# Designing a minibinder for an Actinomyces johnsonii esterase-domain protein

The target is the SGNH hydrolase-type esterase domain-containing protein from Actinomyces johnsonii.

Target sequence: MEAVLRCEPDVVTISLGLNDAAFLPSQRELVEQAIDHDLTFVSTRLRSATIVIAPYFPSLEIGPRFQAIHRLVHERATSVGLTSTDALTTAINGDEDRLAIDGIHPDDAGHAQMARAMISFYVGILPST

Starting minibinder: VEKYRLFFVSGENGEVTLVDSDEEDREEVEEEYESASKMFSLFVKEIRKKSPSIKKFALIVIN

Predicted complex (target, then binder):
Amino acid sequence: MEAVLRCEPDVVTISLGLNDAAFLPSQRELVEQAIDHDLTFVSTRLRSATIVIAPYFPSLEIGPRFQAIHRLVHERATSVGLTSTDALTTAINGDEDRLAIDGIHPDDAGHAQMARAMISFYVGILPST
Amino acid sequence: VEKYRLFFVSGENGEVTLVDSDEEDREEVEEEYESASKMFSLFVKEIRKKSPSIKKFALIVIN
């Protein structure tokens, strides 16, 4: 983390929440506290950058725990004034051709699609033409 | 379950570097590292073409 702070980045993309679903429902309060801590830290320590919260899940349609973390991350990002997007998640959207064998991590085609989705998102919010 | 943290930065020349990881067991997160690095490199390369004034990028993965 200190190395990122020393970099003083112009643009920061943050993906969080994928493995937090494994701790629901039994550890929900700890998950909430960790997410709030990380988002508050980013919003206060990297405030000069353009910050986008871009959680990744392989699909939201089949996972109520993924849906719960997805909702939580977006709600808490909004509460601290951070921009969030589903671009990484919708780039994959449960497409087997974009997923590795484990059905969770992207394959090479998935990585390329995620990059294109984030590029498209940032073009829409960055001031340059 | 291990939560890993990967921190990537890109300098003015577009070189992407992993600058911090809490994972001593890099082999356990090798696929996540390679996945994030590939995506970030493509993203940085193309954004720099479209927005040349933006020089420094970071990616933070907390899973």
């Amino acid at each position: 983390m200190e190395a990122v702070l020393r970099c003083e980045p112009d643009v920061v993309t943050i993906s969080l929440g994928l493995n937090d679903a494994a701790f629901l429902p039994s550890q929900r309060e700890l998950v909430e506290q960790a997410i709030d801590h990380d988002l508050t830290f980013v919003s206060t320590r990297l405030r000069s950058a353009t910050i986008v919260i871009a959680p990744y899940f392989p699909s939201l349609e089949i996972g109520p725990r993924f849906q719960a973390i997805h909702r939580l991350v977006h709600e808490r990002a909004t509460s601290v004034g951070l921009t969030s997007t589903d671009a990484l998640t919708t780039a994959i959207n449960g497409d087997e051709d974009r997923l590795a064998i484990d059905g969770i991590h992207p394959d090479d085609a998935g990585h390329a699609q995620m990059a294109r989705a984030m590029i498209s998102f940032y073009v829409g919010i960055l001031p340059s033409t | 379950v291990e939560k890993y943290r990967l921190f990537f930065v890109s300098g003015e020349n577009g070189e992407v570097t992993l600058v911090d990881s809490d994972e001593e067991d890099r082999e356990e997160v090798e696929e996540e590292y390679e996945s994030a690095s590939k995506m970030f490199s493509l993203f940085v390369k193309e954004i720099r073409k479209k927005s040349p004034s933006i020089k420094k990028f970071a990616l933070i993965v907390i899973n």

All structures and effects described here come from computation, and none has been measured in an experiment.

## The binder's helix and the loop after it

Trial 1 combines K38R, K55M and L59F, and is expected to hurt. In the binder's helix, R38 keeps the salt bridge to target D108 but loses the lysine's contact with target H111. Loop position 55 bonds to target D10 through its backbone with either side chain, and F59, in the third strand, meets target T13 as leucine does. The lost histidine contact may matter, but no edit is isolated. The starting design stays.

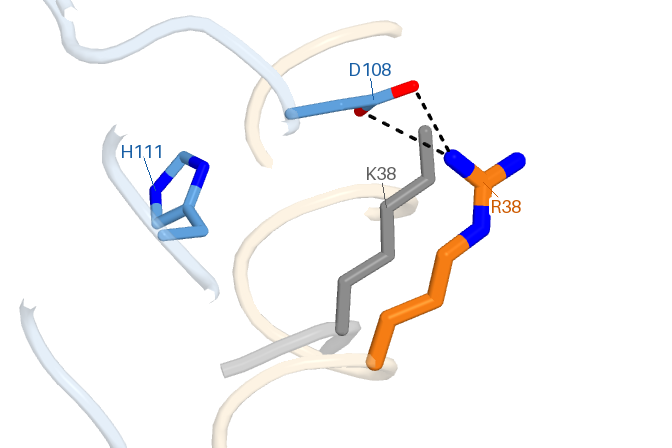
K38R beside target D108 and H111, with the old side chain in gray, the new one in orange and target residues in blue. Only one of the repeated predictions is pictured each time, with dashes for its possible hydrogen bonds; the text counts only contacts that most of the models share.

Trial 2 makes two helix edits, E32Q and E46D, which are predicted to be neutral. Glutamine preserves the hydrogen bond and packing with target H105, suggesting that this bond needs no negative charge. The shorter D46 still reaches target I119. Neither edit is kept.

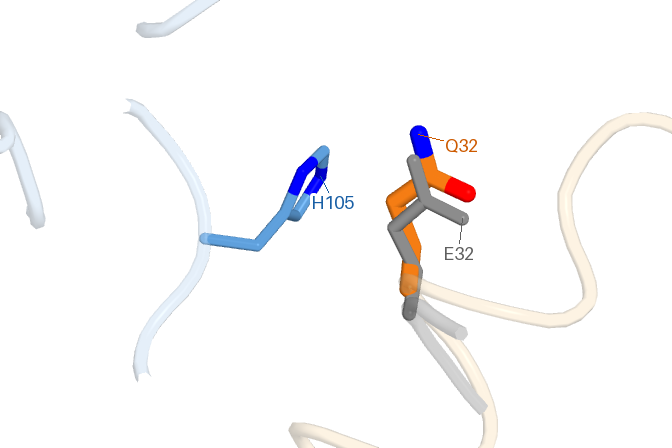
E32Q next to target H105.

In trial 3, F43N and I54T come out level in the prediction. The helix's F43 lies against target M118, I119 and Y122, and asparagine trades these contacts for a hydrogen bond to the backbone of target A115. In the loop, T54 retains target V11 but loses L126. The new bond, and binder I47 reaching target Y122, may offset the lost packing. The starting design remains in place.

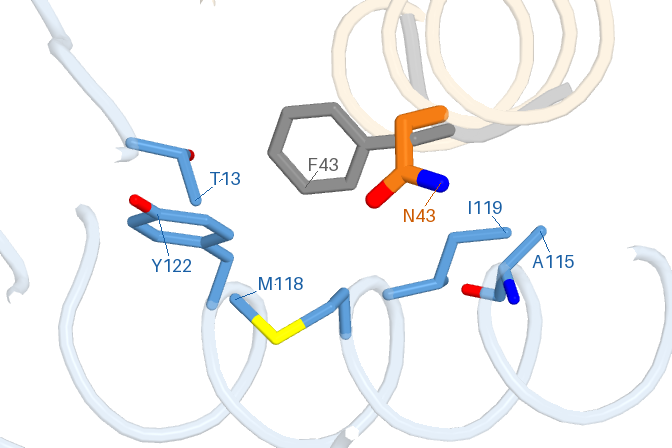
F43N among target T13, A115, M118, I119 and Y122.

Trial 4 pairs V1M with S51Y and is predicted to be beneficial. Just past the helix, the small S51 only grazes target S128, whereas tyrosine lies against target V123 and L126. At the binder's N-terminus, residue 1 shifts from target F23 to N19, and binder K3 picks up F23. Covering hydrophobic surface with a ring plausibly explains the gain, despite a lost salt bridge between binder R5 and target D38. Both edits enter the best design so far.

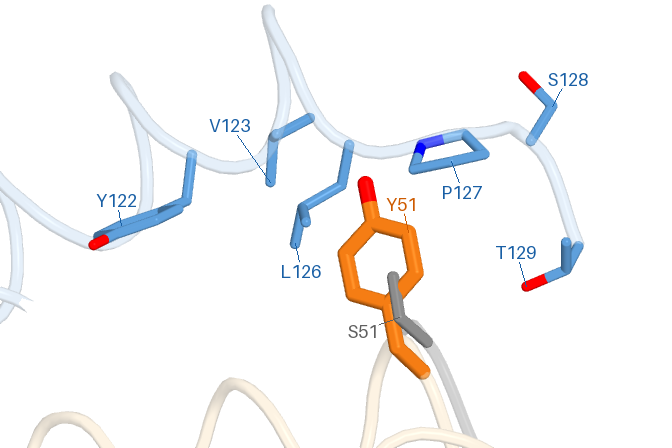
S51Y with target Y122, V123, L126, P127, S128 and T129.

With F43W and Y51F, trial 5 comes out behind in the prediction. The larger W43 gains target T13 and A115 but gives up V11 and Y122. F51 holds target V123 and L126 and adds P127 and S128. Farther along the interface, binder E32 loses its hydrogen bond to target H105, so the bulky indole may be shifting the helix. Both edits are dropped.

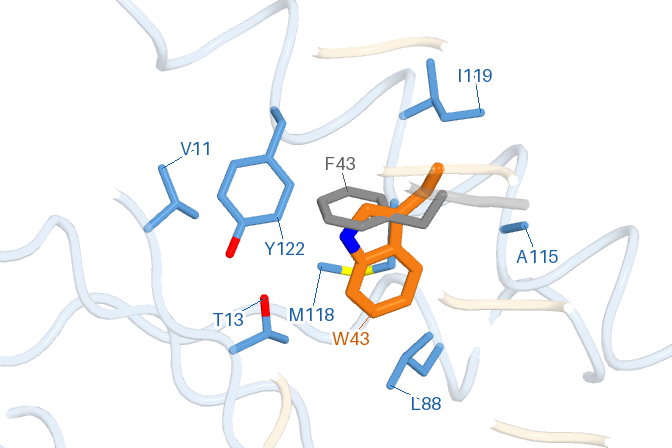
F43W with target V11, T13, L88, A115, M118, I119 and Y122.

## Charged patches and the binder's strands

Trial 6 introduces K3R, E31K, E32T and F57W, a set expected to help. Near the binder's N-terminus, R3 gives up target F23 but keeps the salt bridge to target D20, adds one to D38 and bonds to the backbone of A34. Arginine's broad charged group suits such a cluster of acceptors.

In the helix, E31K removes a negative charge close to target D102 and brings the side chain against target H105, to which T32 still hydrogen bonds. In the third strand, W57 extends from target V11 to Y122. Better charge matching and wider aromatic coverage could both contribute, and all four edits are carried forward.

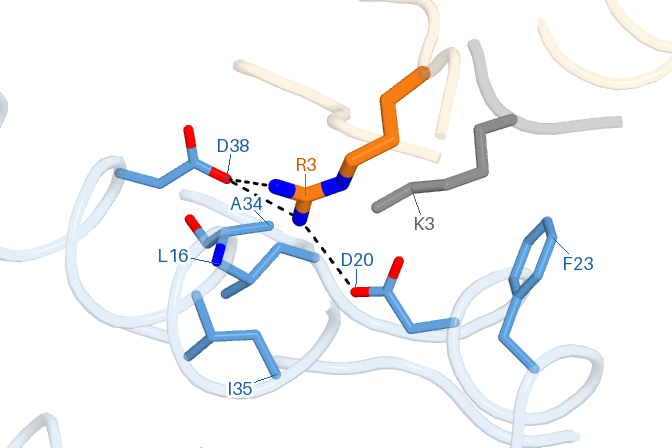
K3R with target L16, D20, F23, A34, I35 and D38.

The prediction is essentially unchanged by L18M, K56E and L59S in trial 7. M18, in the binder's second strand, makes fuller contact with target A3, while S59 largely withdraws from target T13. E56 loses a hydrogen bond to the backbone of target C7 but keeps its main-chain pairing with target D10 and V11. That pairing needs no particular side chain, which may explain why a charge reversal is tolerated. The edits are set aside.

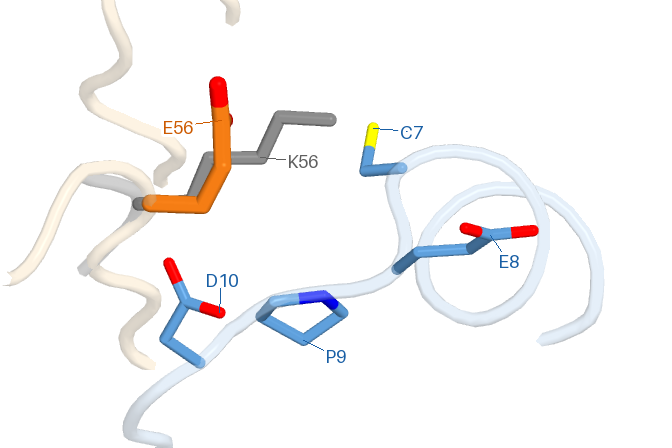
K56E alongside target C7, E8, P9 and D10.

Trial 8 tries F7L, V9E, T17K and W57Y, and is predicted to be neutral. In the binder's first strand, L7 touches target A3 as well as V4, and E9 meets target C7 as valine does. Position 17, in the second strand, has no lasting target contact either way. Y57 keeps target V11 but loses Y122, so the tryptophan's extra reach seems dispensable in this combination. Nothing is carried forward.

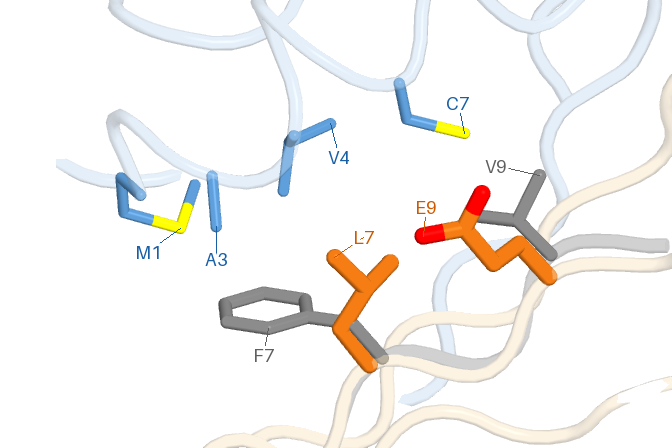
F7L and V9E near target M1, A3, V4 and C7.

F7L, F43V and I54V make up trial 9, which is predicted to be deleterious. L7 again adds target A3, and V54 stays with target V11. The smaller V43 keeps target A115, M118 and I119 but misses Y122, and binder K31 and T32 both let go of target H105. The helix may be sitting differently, although size at 43 cannot be the whole story, given the earlier result with asparagine. The best design so far stands.

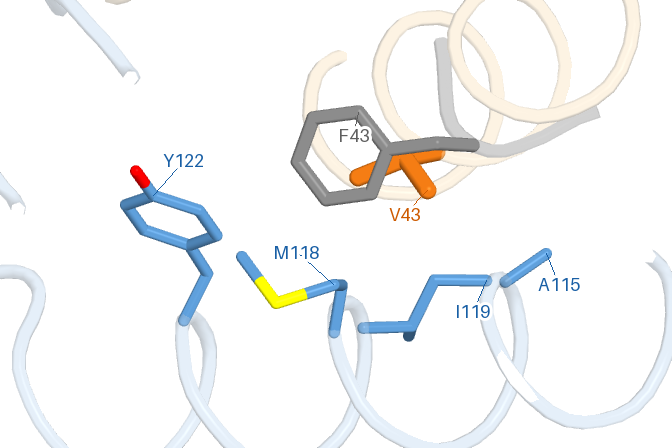
F43V facing target A115, M118, I119 and Y122.

Trial 10, with R5I, L18M and K56I, is expected to make no real difference. In the first strand, I5 touches target M1 as arginine does, and M18 again reaches target A3. Like glutamate, I56 loses the bond to target C7 while preserving the main-chain pairing, further evidence that the backbone matters most here. These edits are not kept.

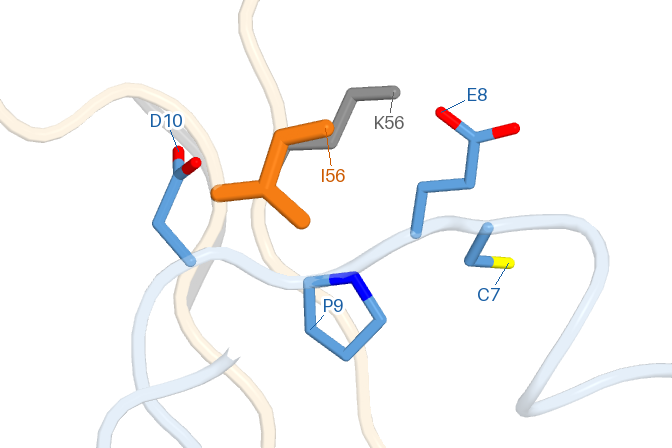
K56I alongside target C7, E8, P9 and D10.

In trial 11, I54V, A58V, L59M and I62L come out behind in the prediction. V54 moves from target V11 to D10. Along the third strand, V58 keeps alanine's contacts, and M59 only brushes target T13 and S15. L62 gains packing with target I14 and L16 but loses its main-chain hydrogen bond to G17. Isoleucine favors extended strands more than leucine does, so the pairing may be fraying at its end. All four are discarded.

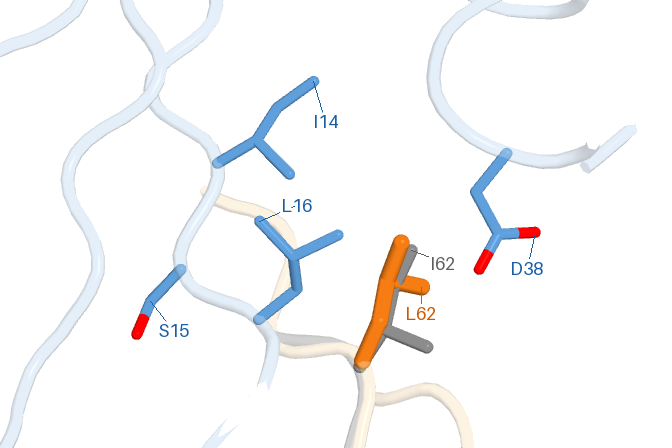
I62L with target I14, S15, L16 and D38.

## The ends of the helix and the binder's N-terminus

Trial 12 combines E28L and Y51D and is expected to hurt badly. Early in the helix, E28 lightly touches target N19 and H105, while leucine finds no stable partner. D51 loses target V123 and scarcely reaches L126, and binder M39 and L42 lose target H111. A short, charged side chain is a poor match for the hydrophobic patch that tyrosine covers, making Y51D the likelier cause, though E28L may contribute. Neither is kept.

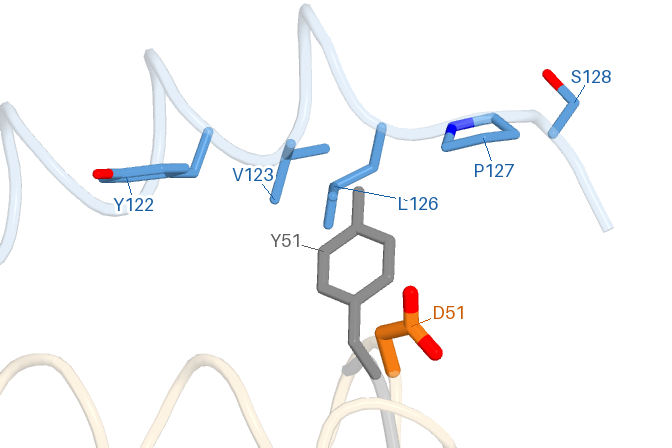
Y51D with target Y122, V123, L126, P127 and S128.

For trial 13, M1L and Y51F are predicted to be neutral. Binder M1 by now rests against target F23, L30 and V31, and leucine does the same. F51 keeps target V123 and L126 and adds Y122. The tyrosine hydroxyl therefore seems unnecessary, which points toward F43W as the problem in trial 5, albeit in a different background. The best design so far is unchanged.

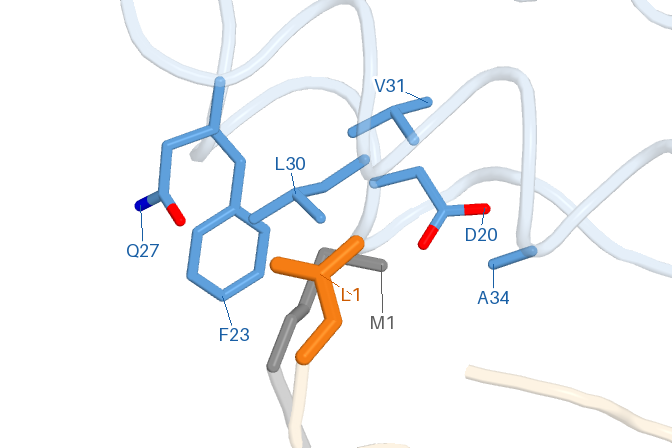
M1L with target D20, F23, Q27, L30, V31 and A34.

Trial 14 brings M1I, Y4K and E28A, which are predicted to be deleterious. I1 meets the same hydrophobic target residues as methionine. K4, in the first strand, loses a faint contact with target N19, and A28 loses faint contacts with target N19 and H105. These small changes do not clearly explain the result, and the edits are dropped.

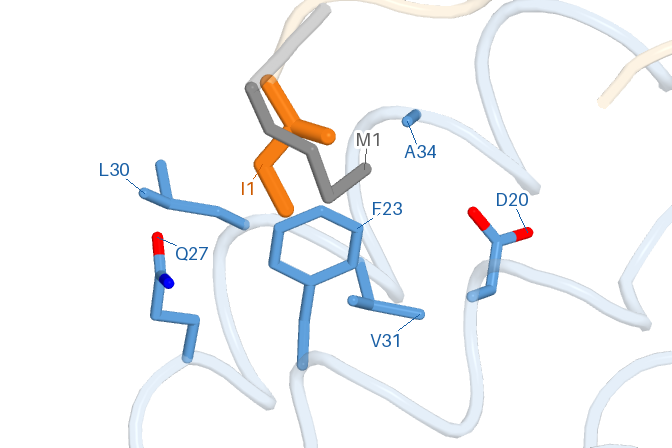
M1I with target D20, F23, Q27, L30, V31 and A34.

K50R and I60V leave trial 15 level in the prediction. At the helix's end, R50 keeps target I119 but loses V123. In the third strand, V60 loses target V12 while retaining V4, I14 and the main-chain bonds to T13 and S15. Valine also suits strands, and the intact pairing may cushion the loss. Neither edit is adopted.

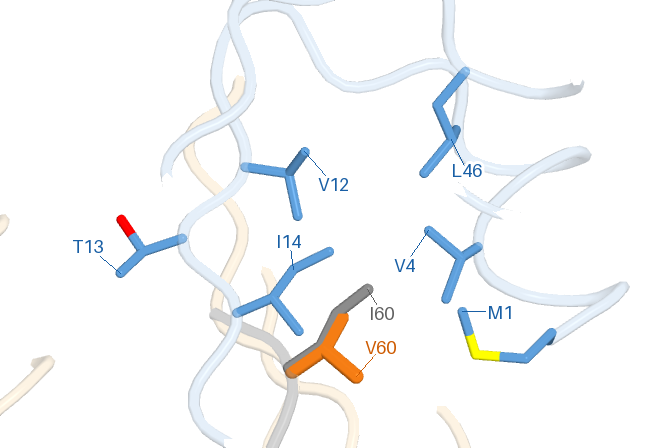
I60V with target M1, V4, V12, T13, I14 and L46.

Trial 16 tests M1F, R3Y and E46W, and comes out behind in the prediction. F1 adds target Q27 to the contacts methionine makes, and W46 touches only target I119, as glutamate does. Y3 can hydrogen bond to target D20 but forfeits the salt bridges to D20 and D38. Losing the positive charge between these acids is the most plausible cost. The edits are not retained.

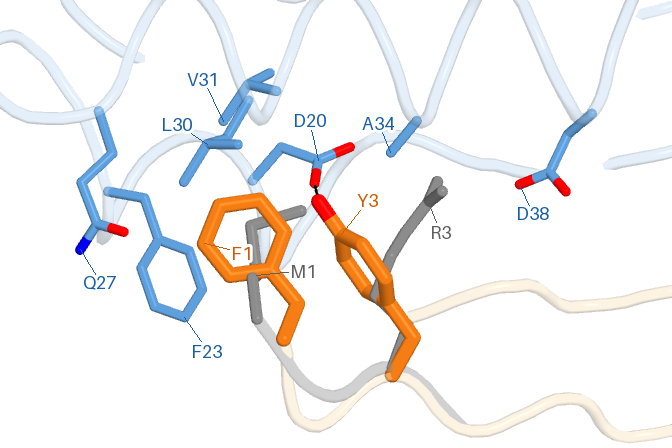
M1F and R3Y with target D20, F23, Q27, L30, V31, A34 and D38.

## The strands and the target's N-terminal region

In trial 17, S35R, K56R and I60W are expected to have little net effect. R56 adds a salt bridge to target D10, and W60 trades target V12 for M1, F41, V42 and L46. In the helix, R35 touches target H105 but loses serine's hydrogen bond to H111, while binder K31 and T32 lose H105. Gains along the strand may be canceled by losses along the helix. The best design so far stays.

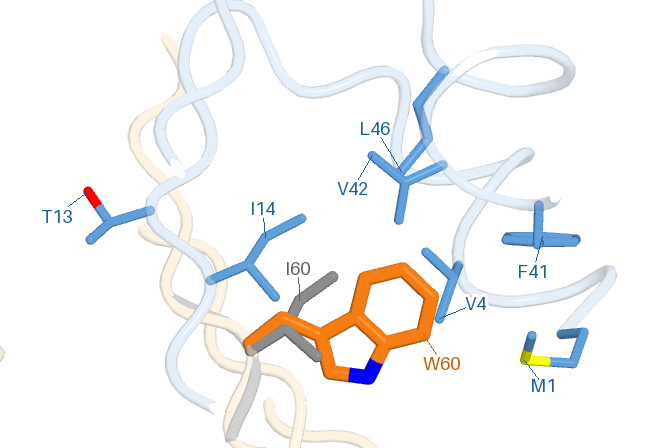
I60W with target M1, V4, T13, I14, F41, V42 and L46.

Trial 18 makes F7I, G11D and S53K, and comes out ahead in the prediction. In the first strand, I7 reaches target M1 as well as V4. Neither strand position 11 nor loop position 53 holds a target contact before or after. Elsewhere, binder V19 meets target C7, E28 hydrogen bonds to target N19 and N63 touches target L18, while R3 loses its bond to target A34. Isoleucine may seat the strand better, but indirect effects of the other edits are possible. All three are kept.

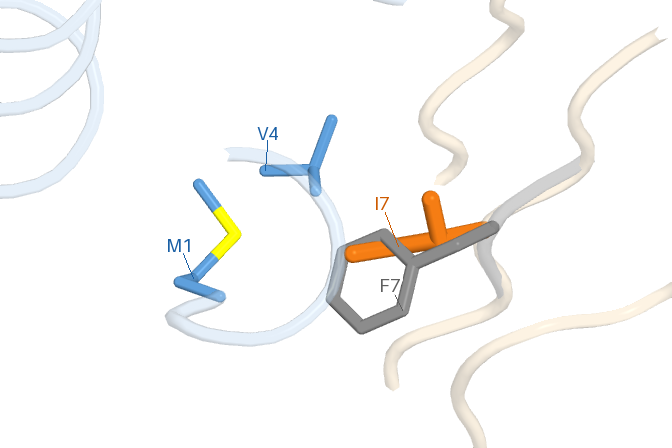
F7I beside target M1 and V4.

## What this target wants

The best design overall comes from trial 18 and carries V1M, K3R, F7I, G11D, E31K, E32T, S51Y, S53K and F57W. It comes out far ahead of the start in the prediction, with a confidently modelled interface.

Final sequence: MERYRLIFVSDENGEVTLVDSDEEDREEVEKTYESASKMFSLFVKEIRKKYPKIKKWALIVIN

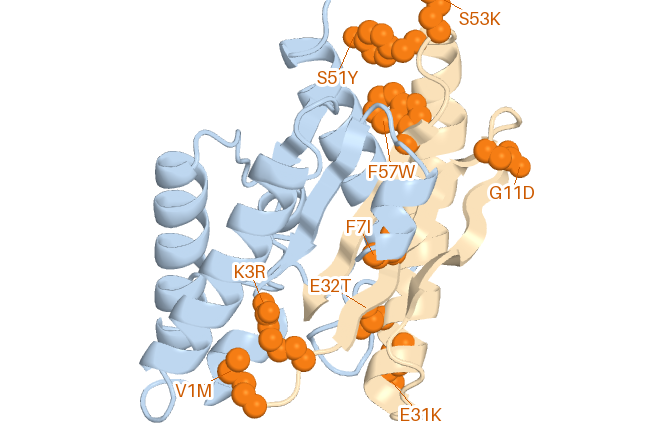
The final complex, with the target in pale blue, the binder in pale orange and side chains that differ from the start as orange spheres.

The predictions favor a binder strand, residues 56 to 62, whose backbone pairs with the target from D10 to G17. Side chains at binder positions 56, 59 and 60 can vary, but keeping I62 and its bond to target G17 looks prudent.

They also favor hydrophobic cover: tyrosine or phenylalanine at binder position 51 over target V123 and L126, methionine or leucine at 1 against target F23, L30 and V31, and isoleucine at 7 against target M1 and V4. Binder F43 is a reasonable choice against target M118, I119 and Y122, since designs with tryptophan or valine fall behind, although one with asparagine holds level.

At the polar patches, the favored design places binder R3 between target D20 and D38, K31 by target D102 and K38 by target D108. Binder E28, T32 and S35 hydrogen bond to target N19, H105 and H111, respectively.

Because every trial combines edits, these preferences are inferences. The predictions argue most strongly against the pairing of aspartate at binder position 51 with leucine at 28. They also suggest avoiding the loss of positive charge at 3, and any added bulk that costs existing hydrogen bonds.